Researcher: A lone tyrosine stands among charged and aliphatic side chains at a helical site on this nodulation protein from Rhizobiaceae.

The target is: MDEDATAAISRFPDRSRAIRDLMAHNDGFRDMCSDLAVAEAELQKWRTSADPRRDRRIDEYLVLVEELAVEIANTLDAAAVVPFPKR

The starting nanobody, numbered sequentially along its chain, is: EVQLVESGGGLVQPGRSLTLSCAASGFSIKFVIMGWYRQAPGKQRELVAAILADLTDYADSVKGRFTISRDNAKNSIYLQMNSLRPEDTALYYCAAEDGLRGKTYWGQGTQVTVSS

Co-folded model of the target and the binder:
Amino acid sequence: MDEDATAAISRFPDRSRAIRDLMAHNDGFRDMCSDLAVAEAELQKWRTSADPRRDRRIDEYLVLVEELAVEIANTLDAAAVVPFPKR
Amino acid sequence: EVQLVESGGGLVQPGRSLTLSCAASGFSIKFVIMGWYRQAPGKQRELVAAILADLTDYADSVKGRFTISRDNAKNSIYLQMNSLRPEDTALYYCAAEDGLRGKTYWGQGTQVTVSS
Repeated sequence: MDEDATAAISRFPDRSRAIRDLMAHNDGFRDMCSDLAVAEAELQKWRTSADPRRDRRIDEYLVLVEELAVEIANTLDAAAVVPFPKR
Repeated sequence: EVQLVESGGGLVQPGRSLTLSCAASGFSIKFVIMGWYRQAPGKQRELVAAILADLTDYADSVKGRFTISRDNAKNSIYLQMNSLRPEDTALYYCAAEDGLRGKTYWGQGTQVTVSS
């Protein structure tokens, strides 16, 4: 299993095939999925940290996770557009 | 190659304004904590302002006077500095904190001098 896909699939479980397909052919999309996984791991690490910057870092990683999720969703939506759908 | 290039510094009278710019290349600022730091002679470098998406943070000494902003299309951040004071005199650095890769990048700095 590609660990890079796990975080994205967890967030968009109904789109797992689209995620895997796009990762196979789009290095930038693969990088975004990997970044999401890393960002979520960093968020968990900071939640248990004793560092005085803990609360600020949590806020920052929450924002980063959401921004990456939005960009992943936008990329999936763009890849899924069918210009002339049959009715 | 990662580069951060600051500009907009200068000599200004107290109470005046300046806008600093930082153009980034070699990476996208969209998913990186971007910030402005400053260092006055004989003092430690200190955070002035930071931005990630719409989340901003400011040093207490500049709140209400300085505004950080970003333009993703130009891959740049800005620092609007209003009501400048002599104590704002420093070398101002652009920084990119890429926590995902565990790296921090620094520009060369742009000098701001506030003097009568």

What are the outcomes based on?

Modeller: Structures and outcomes alike are predictions, with no measured affinities behind them.

Researcher: Are F31I in the binder's CDR1 and A53G in its CDR2 together deleterious to binding?

Modeller: Yes, they are predicted to be. F31 lies against target L64, E67, L68 and E71, and A53 against E67. Both substitutions remove packing surface, but the variant has no reliable pose and neither can be blamed alone.

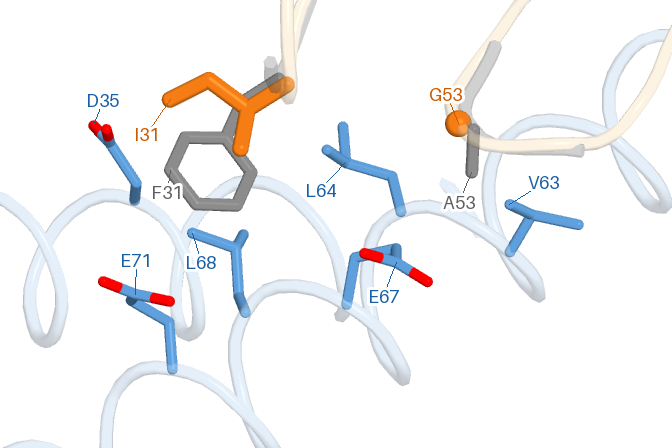
F31I and A53G are overlaid on the earlier pose, with old side chains gray, new ones orange, and target residues including L64, E67, L68 and E71 blue. Only one of the repeated predictions is pictured each time, with dashes for its possible hydrogen bonds; the description keeps to bonds found in a majority of the models.

Researcher: How would binding shift with F31S?

Modeller: It would likely weaken sharply. The variant cannot be placed with confidence, though serine is presumably too small to cover target L64 and L68 as phenylalanine does.

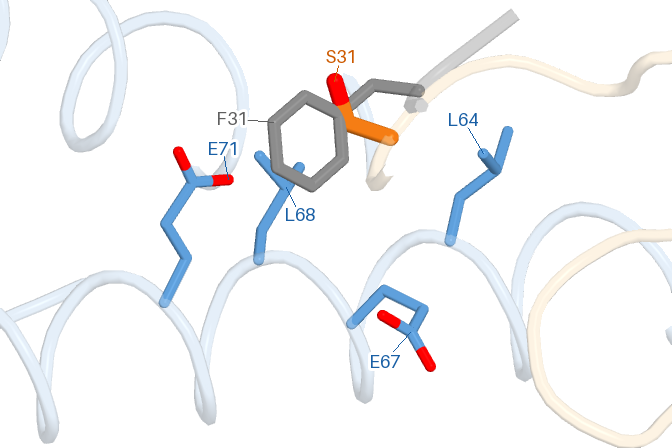
F31S is shown with target L64, E67, L68 and E71.

Researcher: Would you keep the F31H variant or drop it?

Modeller: Keep it; predicted binding improves, making it the current lead. Histidine gives up packing against target E67, still covers L64 and L68, and hydrogen-bonds to E71. A polar ring seems to suit this border between leucines and acids.

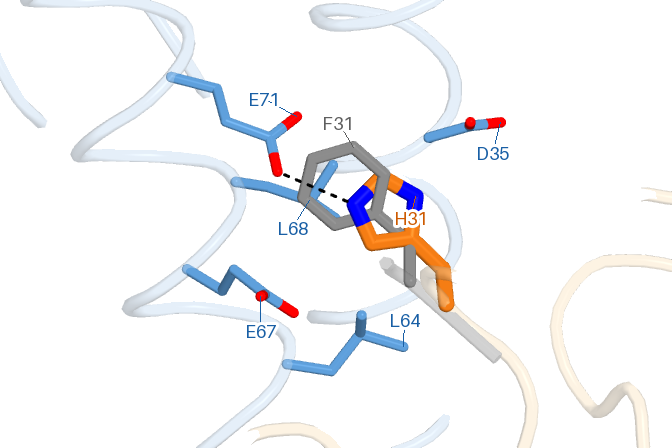
F31H is shown with target L64, E67, L68 and E71.

Researcher: Would L52H in CDR2 make the binder better?

Modeller: Probably not; it looks far worse. L52 rests against target E60. Histidine may fit that space poorly, but no dependable pose shows why.

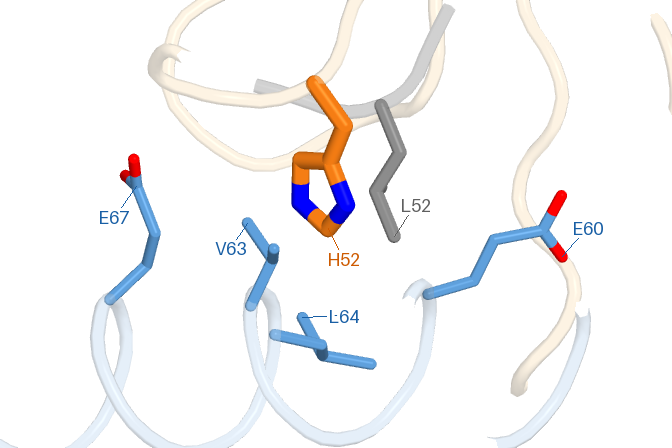
L52H is shown with target E60, V63, L64 and E67.

Researcher: Does the binder bind better with G99H and R101N in CDR3?

Modeller: No, it is predicted to bind much worse. G99 only grazes target Y61, while R101 forms a salt bridge with target D35. Asparagine lacks the charge for that bridge, but the pose is uncertain and the two effects cannot be separated.

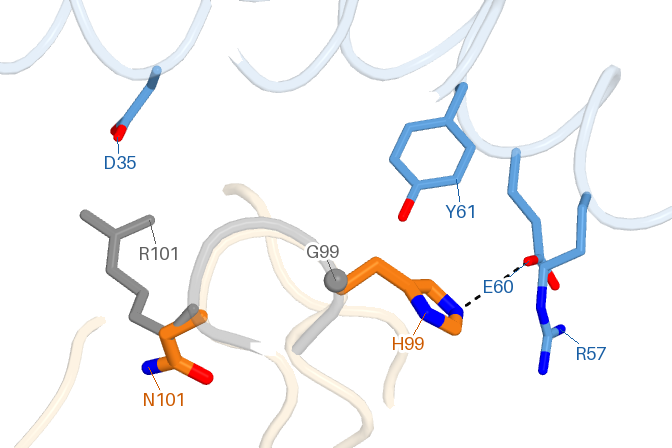
G99H and R101N are shown with target D35, R57, E60 and Y61.

Researcher: Is E97Y in CDR3 deleterious?

Modeller: Yes, severely so in the prediction. E97 forms a salt bridge with target R57. No trustworthy pose emerges with the neutral tyrosine, and losing the charge pair is a plausible cause.

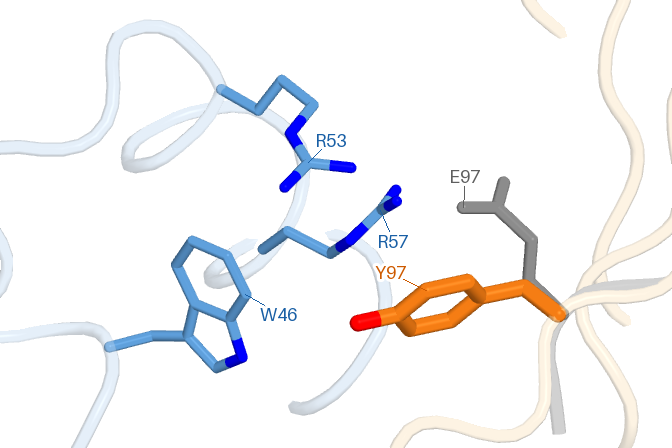
E97Y is overlaid on the earlier pose beside target W46, R53 and R57.

Researcher: How would binding shift if the binder took on H31A?

Modeller: It would likely weaken greatly. The pose is unresolved, but a methyl group cannot hydrogen-bond to target E71 and offers little surface to L64 and L68.

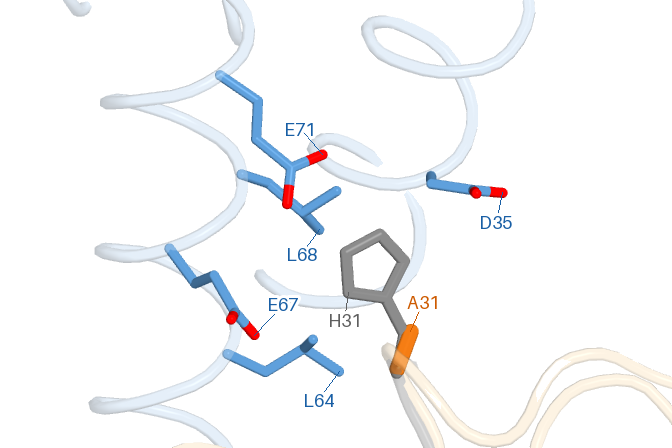
H31A is overlaid on the earlier pose beside target L64, L68 and E71.

Researcher: Would you keep or drop H31N?

Modeller: Drop it; modelled binding suffers badly. Asparagine still touches target L64 but loses L68 and the hydrogen bond to E71. Polarity alone appears insufficient, since the two residues that fare best here both have flat rings.

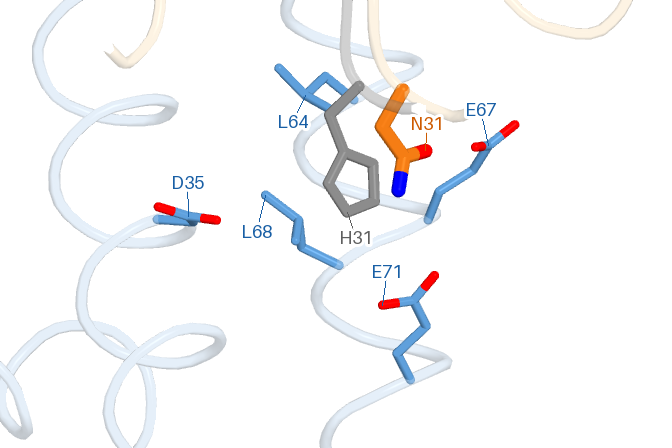
H31N is shown with target L64, L68 and E71.

Researcher: Would I33P in CDR1 improve the binder?

Modeller: Probably not; it looks about the same, so I33 stays. Both residues lie against target E60. Target R56 trades its salt bridge with binder D57 for one with binder E97, which also comes near the like-charged E60. These shifts may roughly cancel.

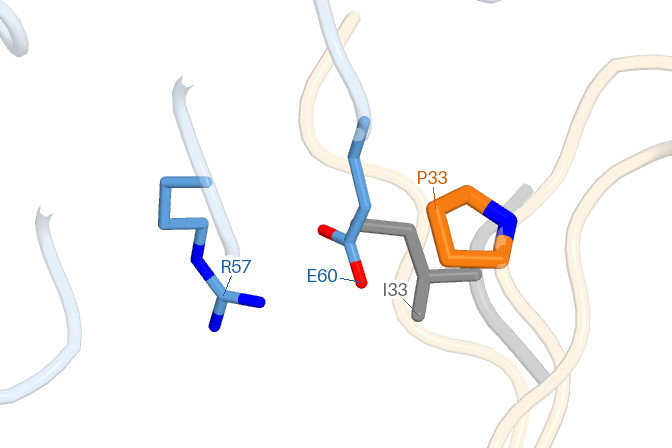
I33P is shown with target R57 and E60.

Researcher: Does the binder bind better with G99L?

Modeller: Yes, far better by prediction, and it joins H31 in the current lead. Where glycine hardly reaches target Y61, leucine nestles against R57, Y61 and L64. It probably fills vacant space and buries nonpolar surface.

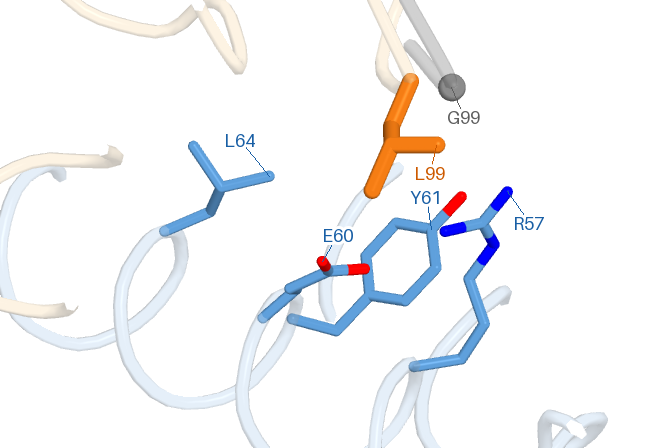
G99L is shown with target R57, E60, Y61 and L64.

Researcher: Is L99W deleterious?

Modeller: Yes, the computed loss is large. Tryptophan keeps target R57 and Y61 but exchanges L64 for E60. Binder E97 loses its bridge to R57, and binder I33 and L55 lose contact with target E60 and D59, respectively. The bulky ring seems to displace its neighbours.

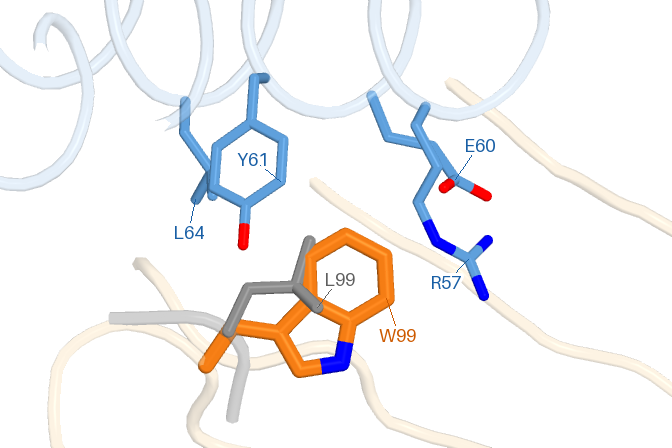
L99W is shown with target R57, E60, Y61 and L64.

Researcher: How would binding shift with L52N?

Modeller: It would likely weaken. In the current lead, L52 touches target E60, V63 and L64, whereas asparagine keeps only V63. Binder L55 also comes away from target D59, E60 and V63. A new hydrogen bond from the binder's L99 backbone to target Y61 apparently cannot compensate.

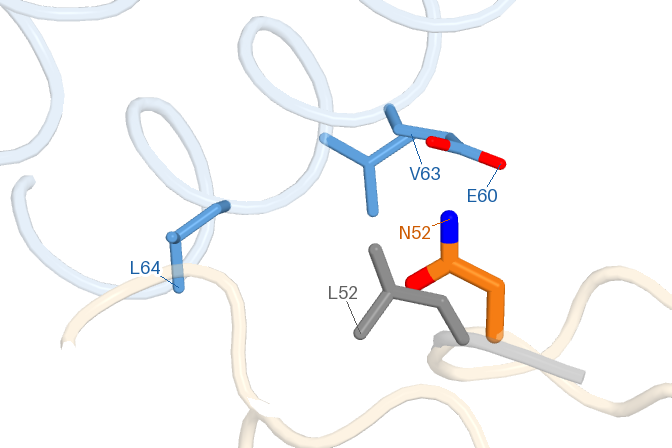
L52N is shown with target E60, V63 and L64.

Researcher: Would you keep or drop L55K in CDR2?

Modeller: Either way; predicted binding hardly shifts, and L55 stays. Packing against target R56, D59, E60 and V63 gives way to a salt bridge with D59, and the backbone bond to target Y61 appears again. It looks like an even trade.

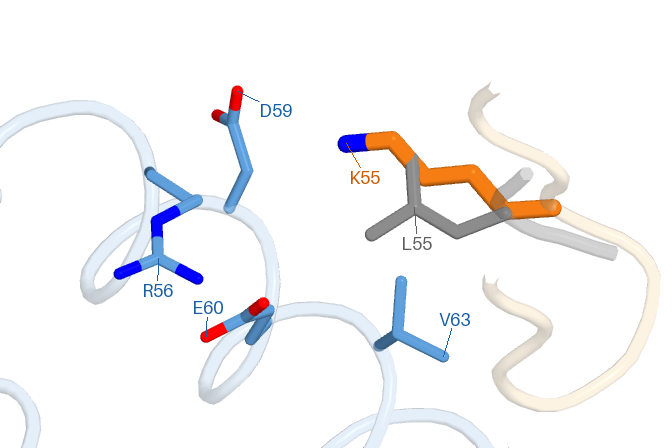
L55K is shown with target R56, D59, E60 and V63.

Researcher: Would L52G make the binder better?

Modeller: Probably not; it looks much worse. Glycine merely brushes target E60 and loses V63 and L64. Although the backbone bond to Y61 forms, binder H31 loses target L68, and binder L55 loses target D59 and E60. Leucine at 52 may therefore help seat the surrounding contacts.

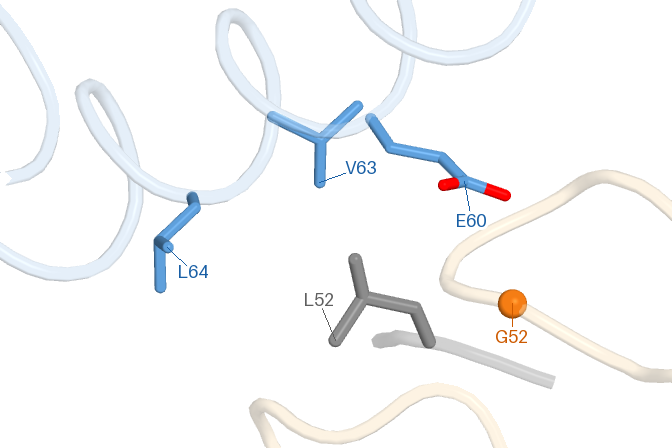
L52G is shown with target E60, V63 and L64.

Researcher: Does it bind better with L55D and, in CDR3, L100N?

Modeller: No, binding is expected to be far worse. D55 retains only target V63 and brings negative charge to an acidic stretch. N100 keeps target V38 and A39 and hydrogen-bonds to the D35 backbone, but loses L64, as do binder L52 and L99. The backbone bond to Y61 appears here too. Uncovering L64 may be costly, though neither substitution is isolated.

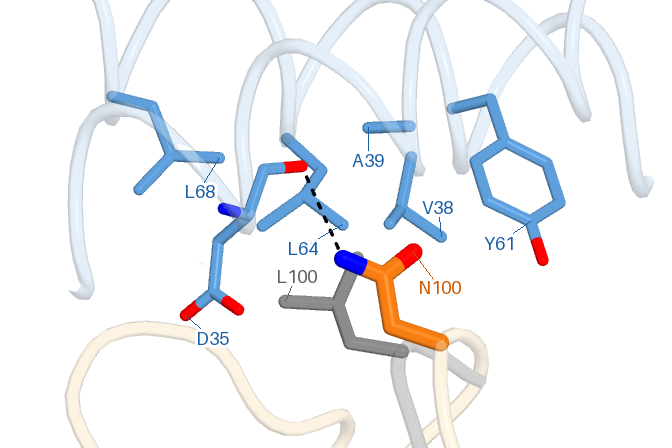
L100N is shown with target D35, V38, A39 and L64.

Researcher: Are K30H in CDR1 and A53I together deleterious?

Modeller: No, they are predicted to be advantageous, and both enter the current lead. K30's salt bridge with target E71 gives way to hydrogen bonds from H30 to E67 and E71. I53 keeps alanine's contact with target E67 and adds the nonpolar V63. Either or both could supply the gain.

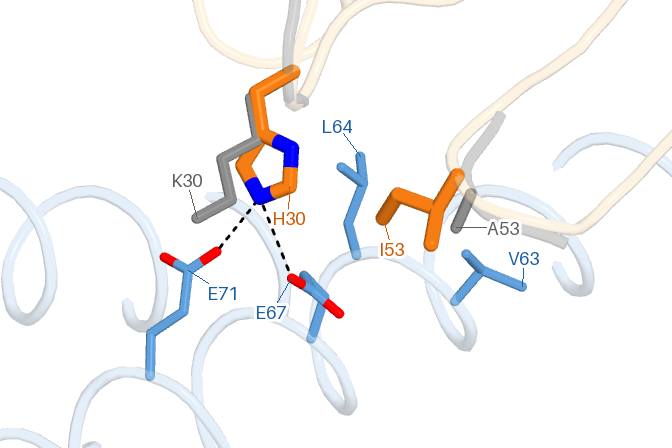
K30H and A53I are shown with target V63, L64, E67 and E71.

Researcher: How would binding shift with L100Y?

Modeller: It would likely weaken a great deal. Tyrosine retains target D35 and L64 and reaches L68, but leaves V38 and A39. The backbone bond to Y61 returns without rescuing it. Leucine seems better shaped for those small nonpolar residues.

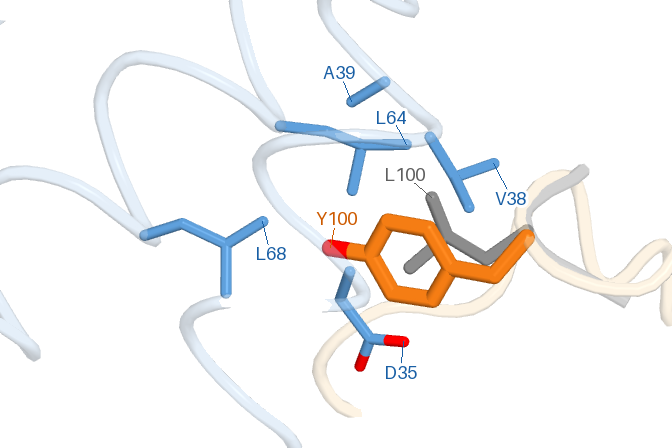
L100Y is shown with target D35, V38, A39, L64 and L68.

Researcher: Would you keep or drop D57Y in CDR2?

Modeller: Either way; computed binding is about the same, so D57 stays. Tyrosine still leans on target R56 without the salt bridge, suggesting that this charge pair is dispensable.

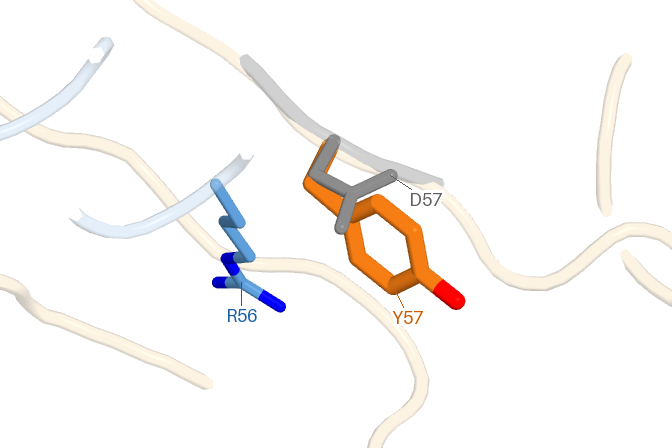
D57Y is shown with target R56.

Researcher: Which design comes out best overall?

Modeller: The one carrying K30H, F31H, A53I and G99L, which has a confidently modelled interface and is predicted to bind far better than the start.

Its sequence is: EVQLVESGGGLVQPGRSLTLSCAASGFSIHHVIMGWYRQAPGKQRELVAAILIDLTDYADSVKGRFTISRDNAKNSIYLQMNSLRPEDTALYYCAAEDLLRGKTYWGQGTQVTVSS

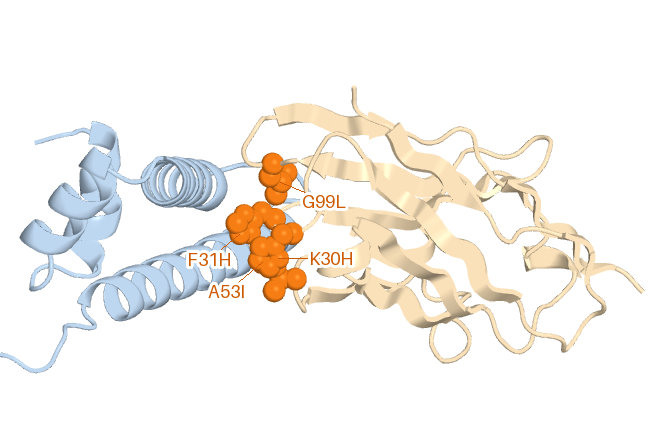
The final complex has the target in pale blue and the binder in pale orange, with side chains that differ from the start as orange spheres.

Researcher: What does this target want from a binder?

Modeller: The predictions favor close packing around target L64, supplied by binder H31, L52, L99 and L100. Position 31 prefers a ring, ideally one that also hydrogen-bonds to target E71, while 52, 99 and 100 prefer medium-sized aliphatic side chains. Around them, the predictions favor an acid at binder 97 facing target R57, H30 and I53 as a pair, and possibly arginine at 101 facing target D35. Binder positions 33, 55 and 57 tolerate some change.

They disfavor small side chains at 31, glycine or polar residues at 52, and large aromatics at 97, 99 or 100. An added hydrogen bond is unlikely to repay lost packing at the centre of this site.